Mutating a nanobody against a thiol:disulfide interchange protein

A leucine on a strand sits at the heart of this site on the thiol:disulfide interchange protein of Undibacterium terreum, amid hydrophobic and charged neighbours.

Target: MLCAGIVALQANLAFAVETGSLAPDFSLQGIAHPLQLSDFKGKVVYLDFWASWCGPCKQSFPWMNDLQAKYGPQGFKVIAVNVDTNAEEWKKFLEKVPARFDIALDPQGTVASQYKVKAMPTSLIIGSDGKVLVEHQGFNERTRSRSEKILSSLFGDKQ

Starting nanobody: EVQLVESGGGQVETGGSLRLSCQASGSTSSIIFMAWFRQRPGKEREFVATIYSVDGYTTYGSSVKGRFTISRDNAKSTVYLQMNSLKPEDTAVYYCYARLSPGDSWGQGTQVTVSS

Structure prediction before any mutation:
């Protein structure tokens, strides 16, 4: 069979979650509706990988709610990809830590693996052209400040 | 518009060092980050290192981490790549890259050749 192109196609789906690369596309079920990353081309996307056992995620969620409210009308979207294998775990988390943004479900870890996620949380800002502007592992004052300054620059909200 | 000019490429022996420079001009205040990429013979362009304008945060490709250091001099609008412990597989054209608010800019590239 001459169809070695299937292997080449996987290599073409490559996998640069590095700064300046196209973010890998994905299609996942969400809590409210199915989600495909490429449907948000034209918007700036804050893509967050999280789990119910992730302590810093308890601090990042209120902050992401604020970002969605502040920048949403200007073409900004938070998508939080959950990697728990058991749905009861993220349900318990969300009862205590409300999310006012889209949640996508990755219980097999396939999308997290595509993004080479090594730590929780891992977050990316994806520009409106689908290219990665920044990737952070963890959540702290420094990553928060950097993300806010980048978003402020993109949406032009100077002082 | 941002223009990027690389310098510092050349030939060096295995185990040697080189420092690349990339000077940015134009609307440099719009730069979100500057980076180095490289294209090895017969390979796709690959990420080497990034430095962010807002706070100097840096990231590195796994094949160069621990050997290469990206840095900047804001007064000169210049980003550097210090390459130590060079190996033949580091032979490539090295490109400077700047990401702006919309769009990006690339340098023309500088050849680095690491001889056995």
């Amino acid at each position: 069979m001459l169809c070695a192109g299937i292997v080449a196609l996987q290599a073409n789906l490559a996998f640069a979650v590095e700064t300046g690369s196209l973010a890998p596309d994905f299609s996942l079920q969400g809590i409210a509706h199915p989600l495909q990353l490429s449907d948000f081309k034209g918007k700036v996307v804050y893509l967050d990988f999280w789990a119910s056992w992730c302590g810093p995620c308890k601090q990042s969620f209120p902050w992401m709610n604020d970002l969605q409210a502040k920048y949403g009308p200007q073409g900004f979207k938070v998508i939080a990809v959950n990697v728990d294998t058991n749905a009861e775990e993220w349900k318990k988390f969300l009862e205590k830590v409300p999310a006012r943004f889209d949640i996508a479900l990755d219980p097999q870890g396939t999308v997290a693996s595509q993004y080479k996620v090594k730590a929780m949380p891992t977050s990316l800002i994806i520009g409106s052209d689908g290219k990665v502007l920044v990737e952070h592992q963890g959540f702290n004052e420094r990553t928060r400040s950097r993300s806010e300054k980048i978003l402020s620059s993109l949406f032009g909200d100077k002082q | 518009e941002v223009q990027l000019v690389e310098s510092g490429g050349g030939q060096v022996e295995t185990g040697g060092s080189l420092r690349l420079s990339c000077q940015a001009s134009g609307s440099t205040s719009s730069i979100i980050f500057m980076a180095w990429f490289r294209q090895r013979p017969g390979k796709e362009r690959e990420f080497v290192a990034t430095i962010y304008s807002v706070d100097g945060y840096t990231t590195y490709g796994s094949s160069v981490k621990g050997r290469f250091t990206i840095s900047r001099d804001n007064a000169k609008s210049t980003v550097y790549l210090q390459m130590n412990s060079l190996k033949p597989e580091d032979t490539a054209v090295y490109y400077c890259y700047a990401r702006l608010s919309p769009g990006d800019s690339w340098g023309q590239g500088t050849q680095v050749t690491v001889s056995s």

That leucine, target Leu133, initially meets the binder's Phe33 (CDR1), Tyr52 (CDR2) and Arg99 (CDR3). All structures and binding changes here are computed predictions, not measurements. Each candidate mutates the binder's current lead and is compared with it.

1. What does Y52D+Y57H do in CDR2? Result: Predicted affinity is lower, so the starting design stays. Tyr52 hydrogen-bonds to target Thr19 and the Leu133 backbone and lies against Leu133, Val134 and Ile150, while binder Tyr57 rests on target Arg146. The candidate cannot be placed reliably, and either mutation could be responsible.

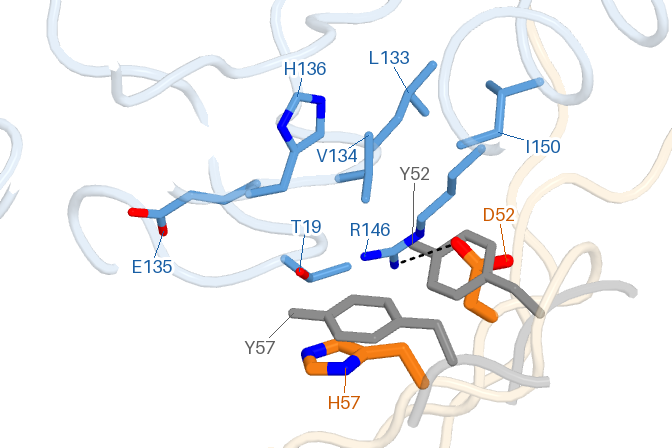
Y52D+Y57H, with old side chains gray, new ones orange, and target residues including Thr19, Leu133 and Arg146 blue. Dashes in these pictures mark polar contacts in a single prediction; some don't hold up in repeat predictions, and the text doesn't count them.

2. How does F33Y fare in CDR1? Result: This candidate is expected to be a stronger binder and becomes the current lead. Phenylalanine contacts target Thr19 and Leu133. Tyrosine stays against Thr19 and adds a hydrogen bond to the target's Gly20 backbone, the likely source of the gain.

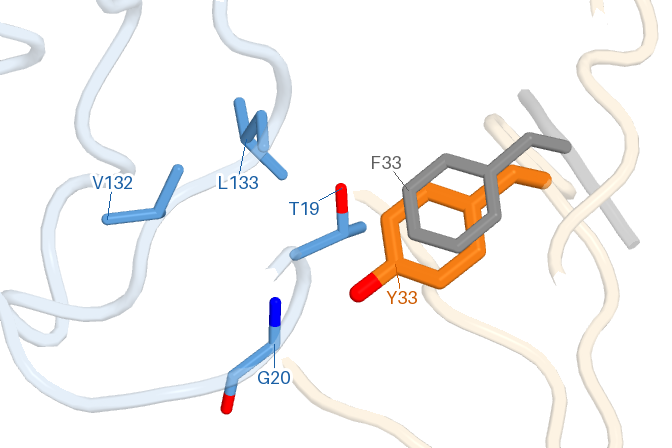
F33Y beside target Thr19, Gly20 and Leu133.

3. What follows from Y52F? Result: Predicted affinity is much lower, with no dependable binding position. Phenylalanine keeps the ring and removes only the hydroxyl, suggesting that hydrogen bonding to target Thr19 or the Leu133 backbone matters alongside hydrophobic contact.

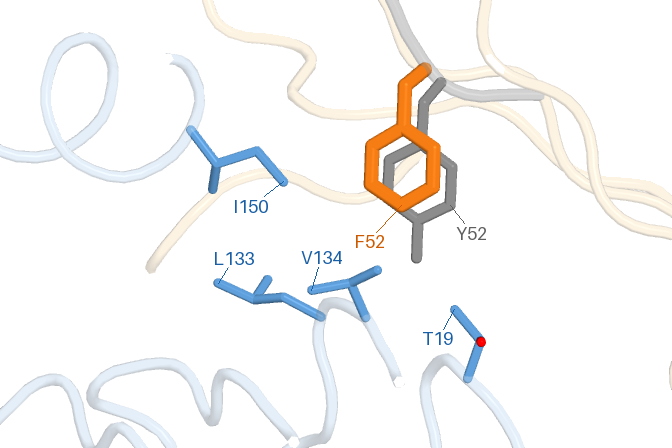
Y52F with target Thr19, Leu133, Val134 and Ile150.

4. What about a larger ring, Y52W? Result: A much weaker binder is expected, and its placement is uncertain. Tryptophan can donate a hydrogen bond, but its shape probably cannot reproduce tyrosine's fit against target Leu133, Val134 and Ile150.

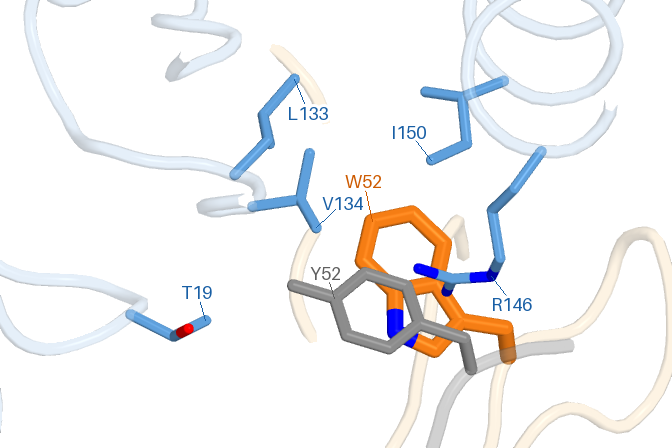
Y52W near target Leu133, Val134 and Ile150.

5. How does D55T in CDR2 compare? Result: Predicted affinity is far lower. Asp55 forms a salt bridge with Arg146 on the target helix. Neutral threonine cannot replace that charge pairing, which may explain why no convincing complex emerges.

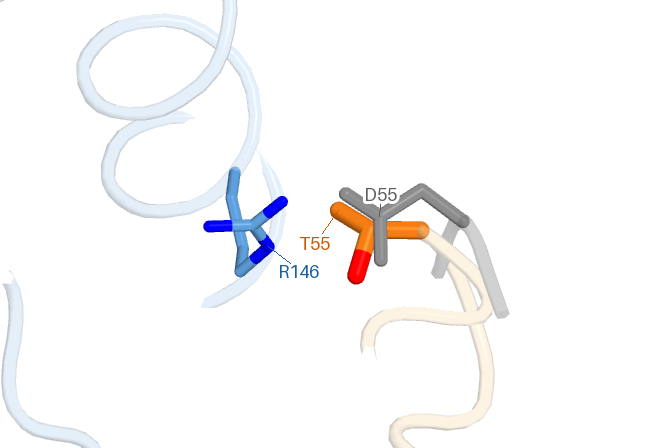
D55T laid onto the earlier pose, beside target Arg146.

6. What happens with V54Y, also in CDR2? Result: It is expected to be a much weaker binder. Valine sits against Lys149 of the target helix. Tyrosine may be too bulky there, although the modelled arrangement is too uncertain to establish a clash.

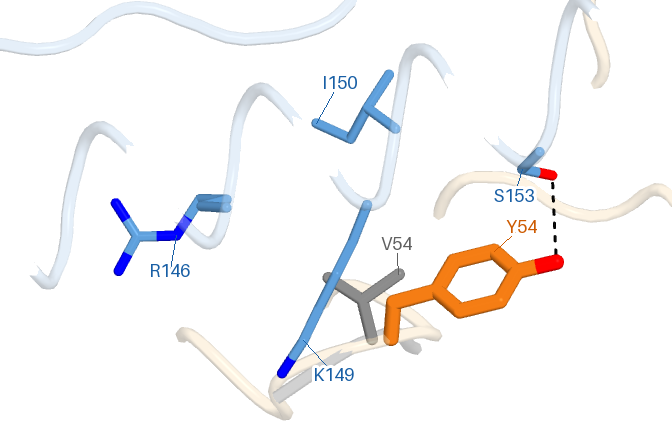
V54Y near target Arg146, Lys149 and Ile150.

7. What does Y52R+G103K do across CDR2 and CDR3? Result: Predicted affinity is much lower, and the interface is unresolved. Arginine removes the ring against target Leu133, while lysine replaces a glycine that only grazes target Asp129. Losing Tyr52 could suffice, but the effects are not separated.

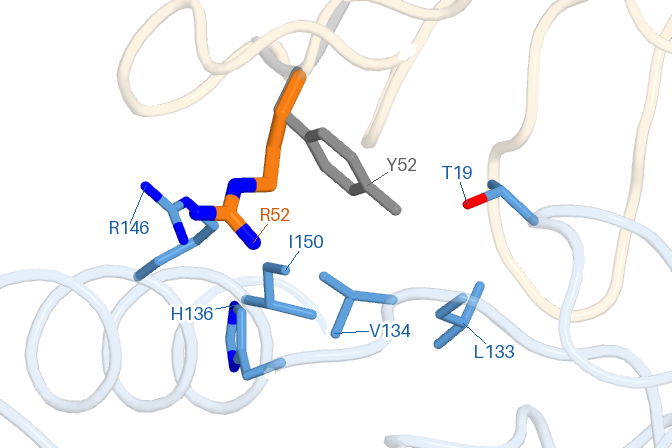
Y52R laid onto the earlier pose, near target Thr19, Leu133 and Arg146.

8. How does Y52W+S101Y fare? Result: A far weaker binder is expected, without a reliable placement. Ser101 in CDR3 has only marginal contact with target Leu154. Since Y52W alone is already costly, this says little about position 101.

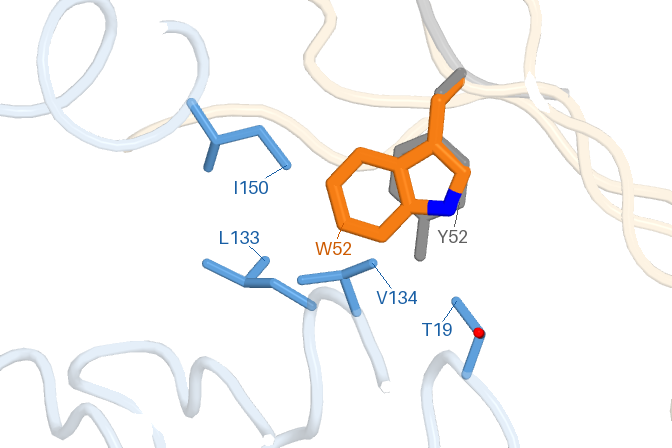
Y52W laid onto the earlier pose, with target Leu133, Val134 and Ile150.

9. What is the effect of Y52K? Result: Predicted affinity falls sharply, and the new contacts cannot be trusted. Flexible, charged lysine seems a poor substitute for a ring that covers target Leu133, Val134 and Ile150 while holding a hydroxyl in place.

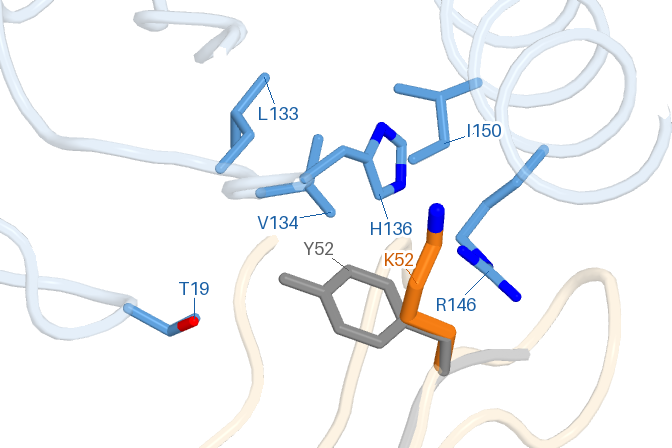
Y52K laid onto the earlier pose, near target Leu133, Val134 and Ile150.

10. What does reversing a CDR3 charge with R99D do? Result: Predicted affinity is about unchanged, and the current lead stays. Arginine pairs with target Asp129 and touches Leu133. Aspartate instead forms a salt bridge with target Lys77 in a different binding arrangement, so the tie does not show that the original interface tolerates it.

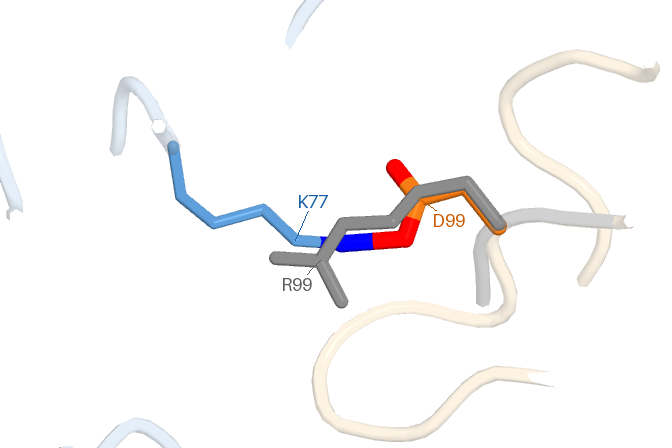
R99D beside target Lys77, with the old binder laid onto the new pose.

11. How does I32L in CDR1 compare? Result: This candidate is expected to be a much weaker binder and has no well-defined position on the target. Ile32 only brushes target Ile150, Ser153 and Leu154 in the current lead, so the contacts do not explain the loss.

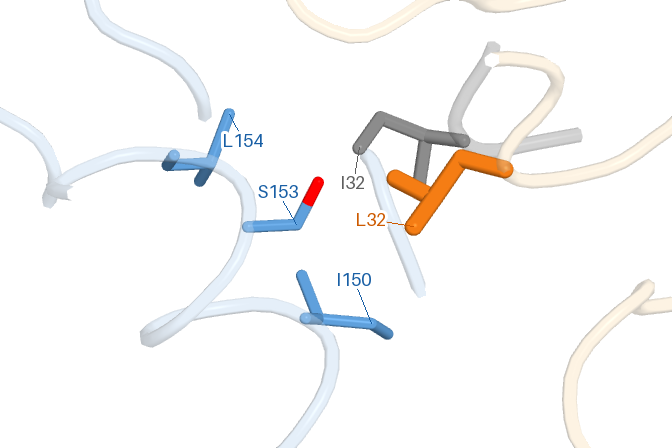
I32L near target Ile150, Ser153 and Leu154.

12. What comes of Y57Q+S101M? Result: Predicted affinity is far lower, with an uncertain interface. Glutamine removes the ring against target Arg146, and methionine adds bulk near target Leu154. Aromatic rings often pair well with arginine, but neither mutation is tested alone.

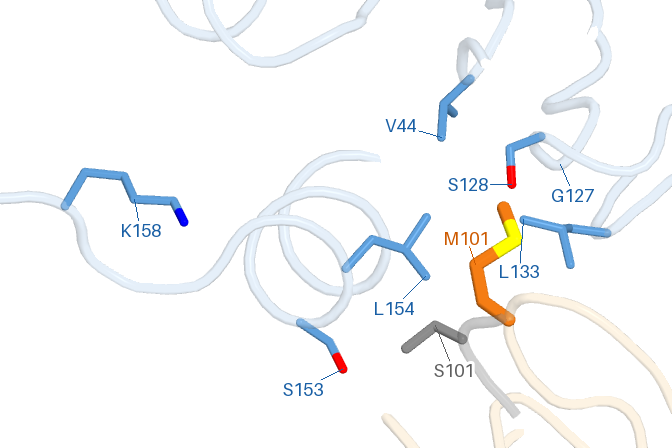
S101M near target Val44, Ser128 and Leu154.

13. And V54E+S101F? Result: A much weaker binder is expected. Glutamate replaces the valine against target Lys149, yet no credible complex supports a new salt bridge. That swap, or phenylalanine's bulk near target Leu154, could be at fault.

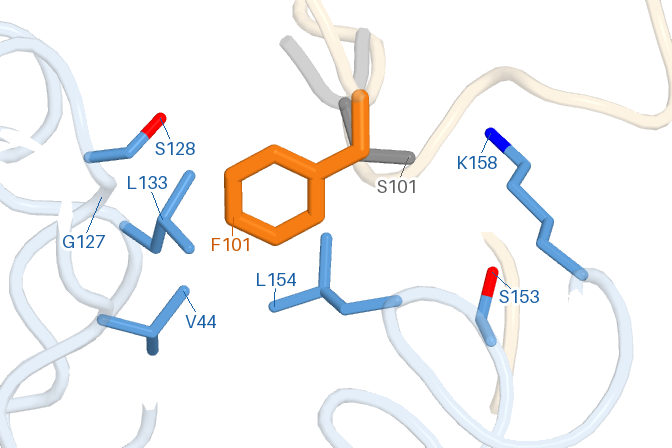
S101F laid onto the earlier pose, near target Val44, Ser128 and Leu154.

14. What does S101E do? Result: Predicted affinity is much higher, and S101E joins F33Y in the current lead. Where serine hardly reaches target Leu154, glutamate lies against Val44, Gly127, Ser128 and Leu154 and hydrogen-bonds to Ser128's backbone and side chain. Its reach and polar tip apparently outweigh the like charge of nearby target Asp129. Binder Ile32 and Val54 also gain packing against target Leu154 and Ile150, respectively.

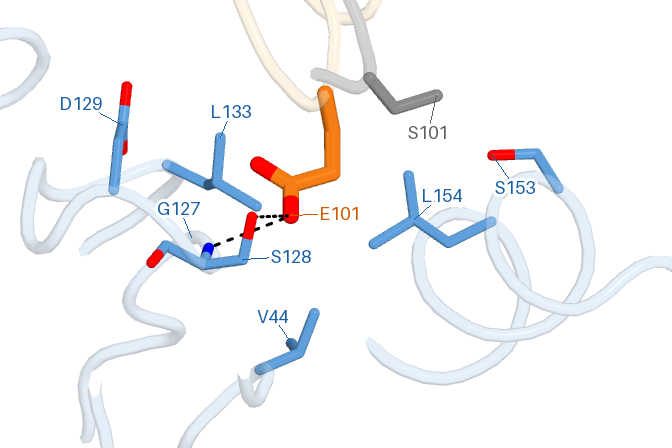
S101E with target Val44, Gly127, Ser128, Asp129 and Leu154.

15. How does Y33N+D104E fare? Result: It is expected to be a stronger binder, and both mutations enter the current lead. Asn33 trades tyrosine's contacts with target Thr19, Gly20 and Leu133 for a hydrogen bond to Thr19. In CDR3, Glu104 keeps the salt bridge to target Lys131. Binder Ile32 now meets target Leu133, and binder Thr50 meets target Thr19, suggesting a closer fit that cannot be credited to either mutation alone.

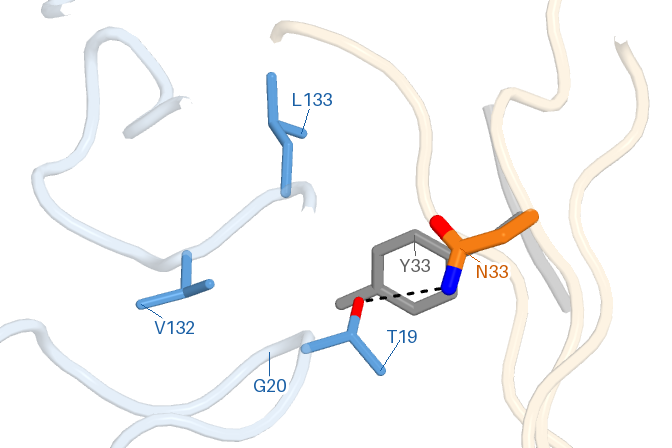
Y33N beside target Thr19, Gly20 and Leu133.

16. What follows from N33I? Result: Predicted affinity is much lower. Isoleucine touches target Thr19 but cannot hydrogen-bond through its side chain. Binder Thr50 loses target Thr19, and binder Tyr52 loses both its packing and its backbone bond with target Leu133. New contacts from Tyr52 to target Arg146 and binder Glu101 to target Leu133 apparently do not compensate.

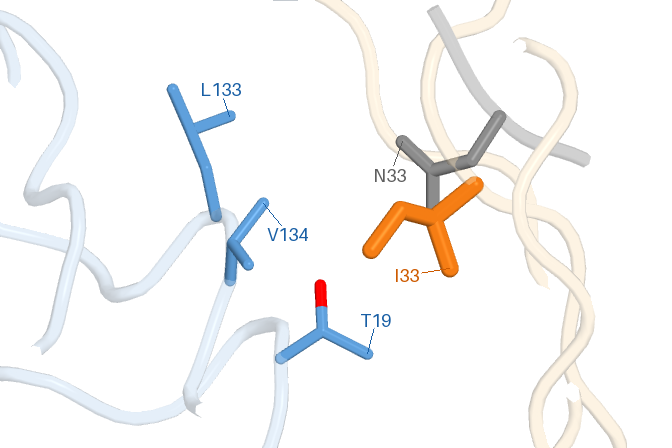
N33I with target Thr19, Leu133 and Val134.

17. What happens with R99Y? Result: A far weaker binder is expected, with no trustworthy placement. Arg99 now pairs with target Asp129, hydrogen-bonds to the Lys131 backbone and rests on Leu133. Uncharged, rigid tyrosine probably cannot fill these roles together.

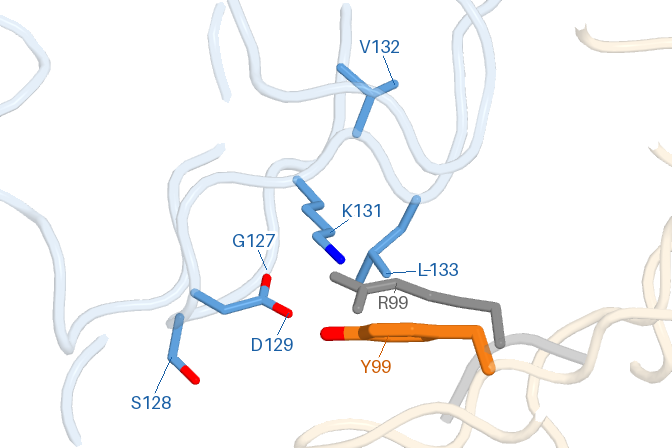
R99Y near target Asp129, Lys131 and Leu133.

18. How does N33H+R99H compare? Result: Predicted affinity is much lower, and the binding geometry is unclear. Histidine is bulkier than the asparagine at target Thr19, and shorter and less readily charged than the arginine at target Asp129. Either mismatch could contribute.

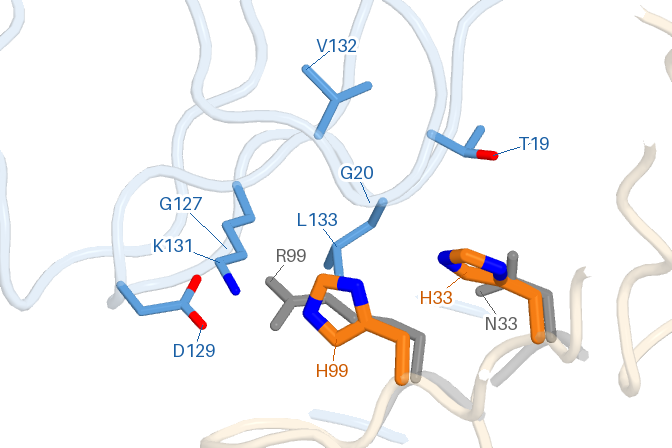
N33H+R99H near target Thr19, Asp129, Lys131 and Leu133.

The best design is candidate 15, carrying F33N+S101E+D104E relative to the start. Its predicted affinity is much higher than the starting nanobody's, and its interface is modelled with confidence.

Final nanobody: EVQLVESGGGQVETGGSLRLSCQASGSTSSIINMAWFRQRPGKEREFVATIYSVDGYTTYGSSVKGRFTISRDNAKSTVYLQMNSLKPEDTAVYYCYARLEPGESWGQGTQVTVSS

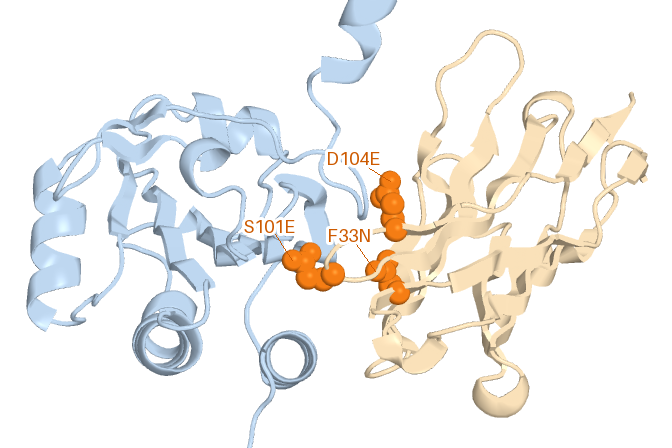
The final complex, with the target pale blue, the binder pale orange and the side chains of F33N+S101E+D104E as orange spheres.

Against this target, the predictions favor hydrophobic packing around Leu133, supported by well-placed polar groups. Binder Tyr52 supplies both a ring and a backbone hydrogen bond there, with binder Ile32 covering target Leu133, Ile150 and Leu154. Along the target helix, they favor keeping the binder's compact Val54 by target Lys149, and its acidic Asp55 and aromatic Tyr57 by target Arg146.

Around the target loops, the predictions favor a hydrogen-bonding side chain at binder position 33 near target Thr19, glutamate at 101 reaching target Ser128, and arginine at 99 facing target Asp129. An acid at 104 pairs with target Lys131. They argue against replacing binder Tyr52, putting leucine at 32, a purely hydrophobic residue at 33, a bulky ring at 54 or 99, or neutral threonine at 55. Large hydrophobic residues at 101 appear only in weaker-predicted double mutants, so their own effect remains unknown.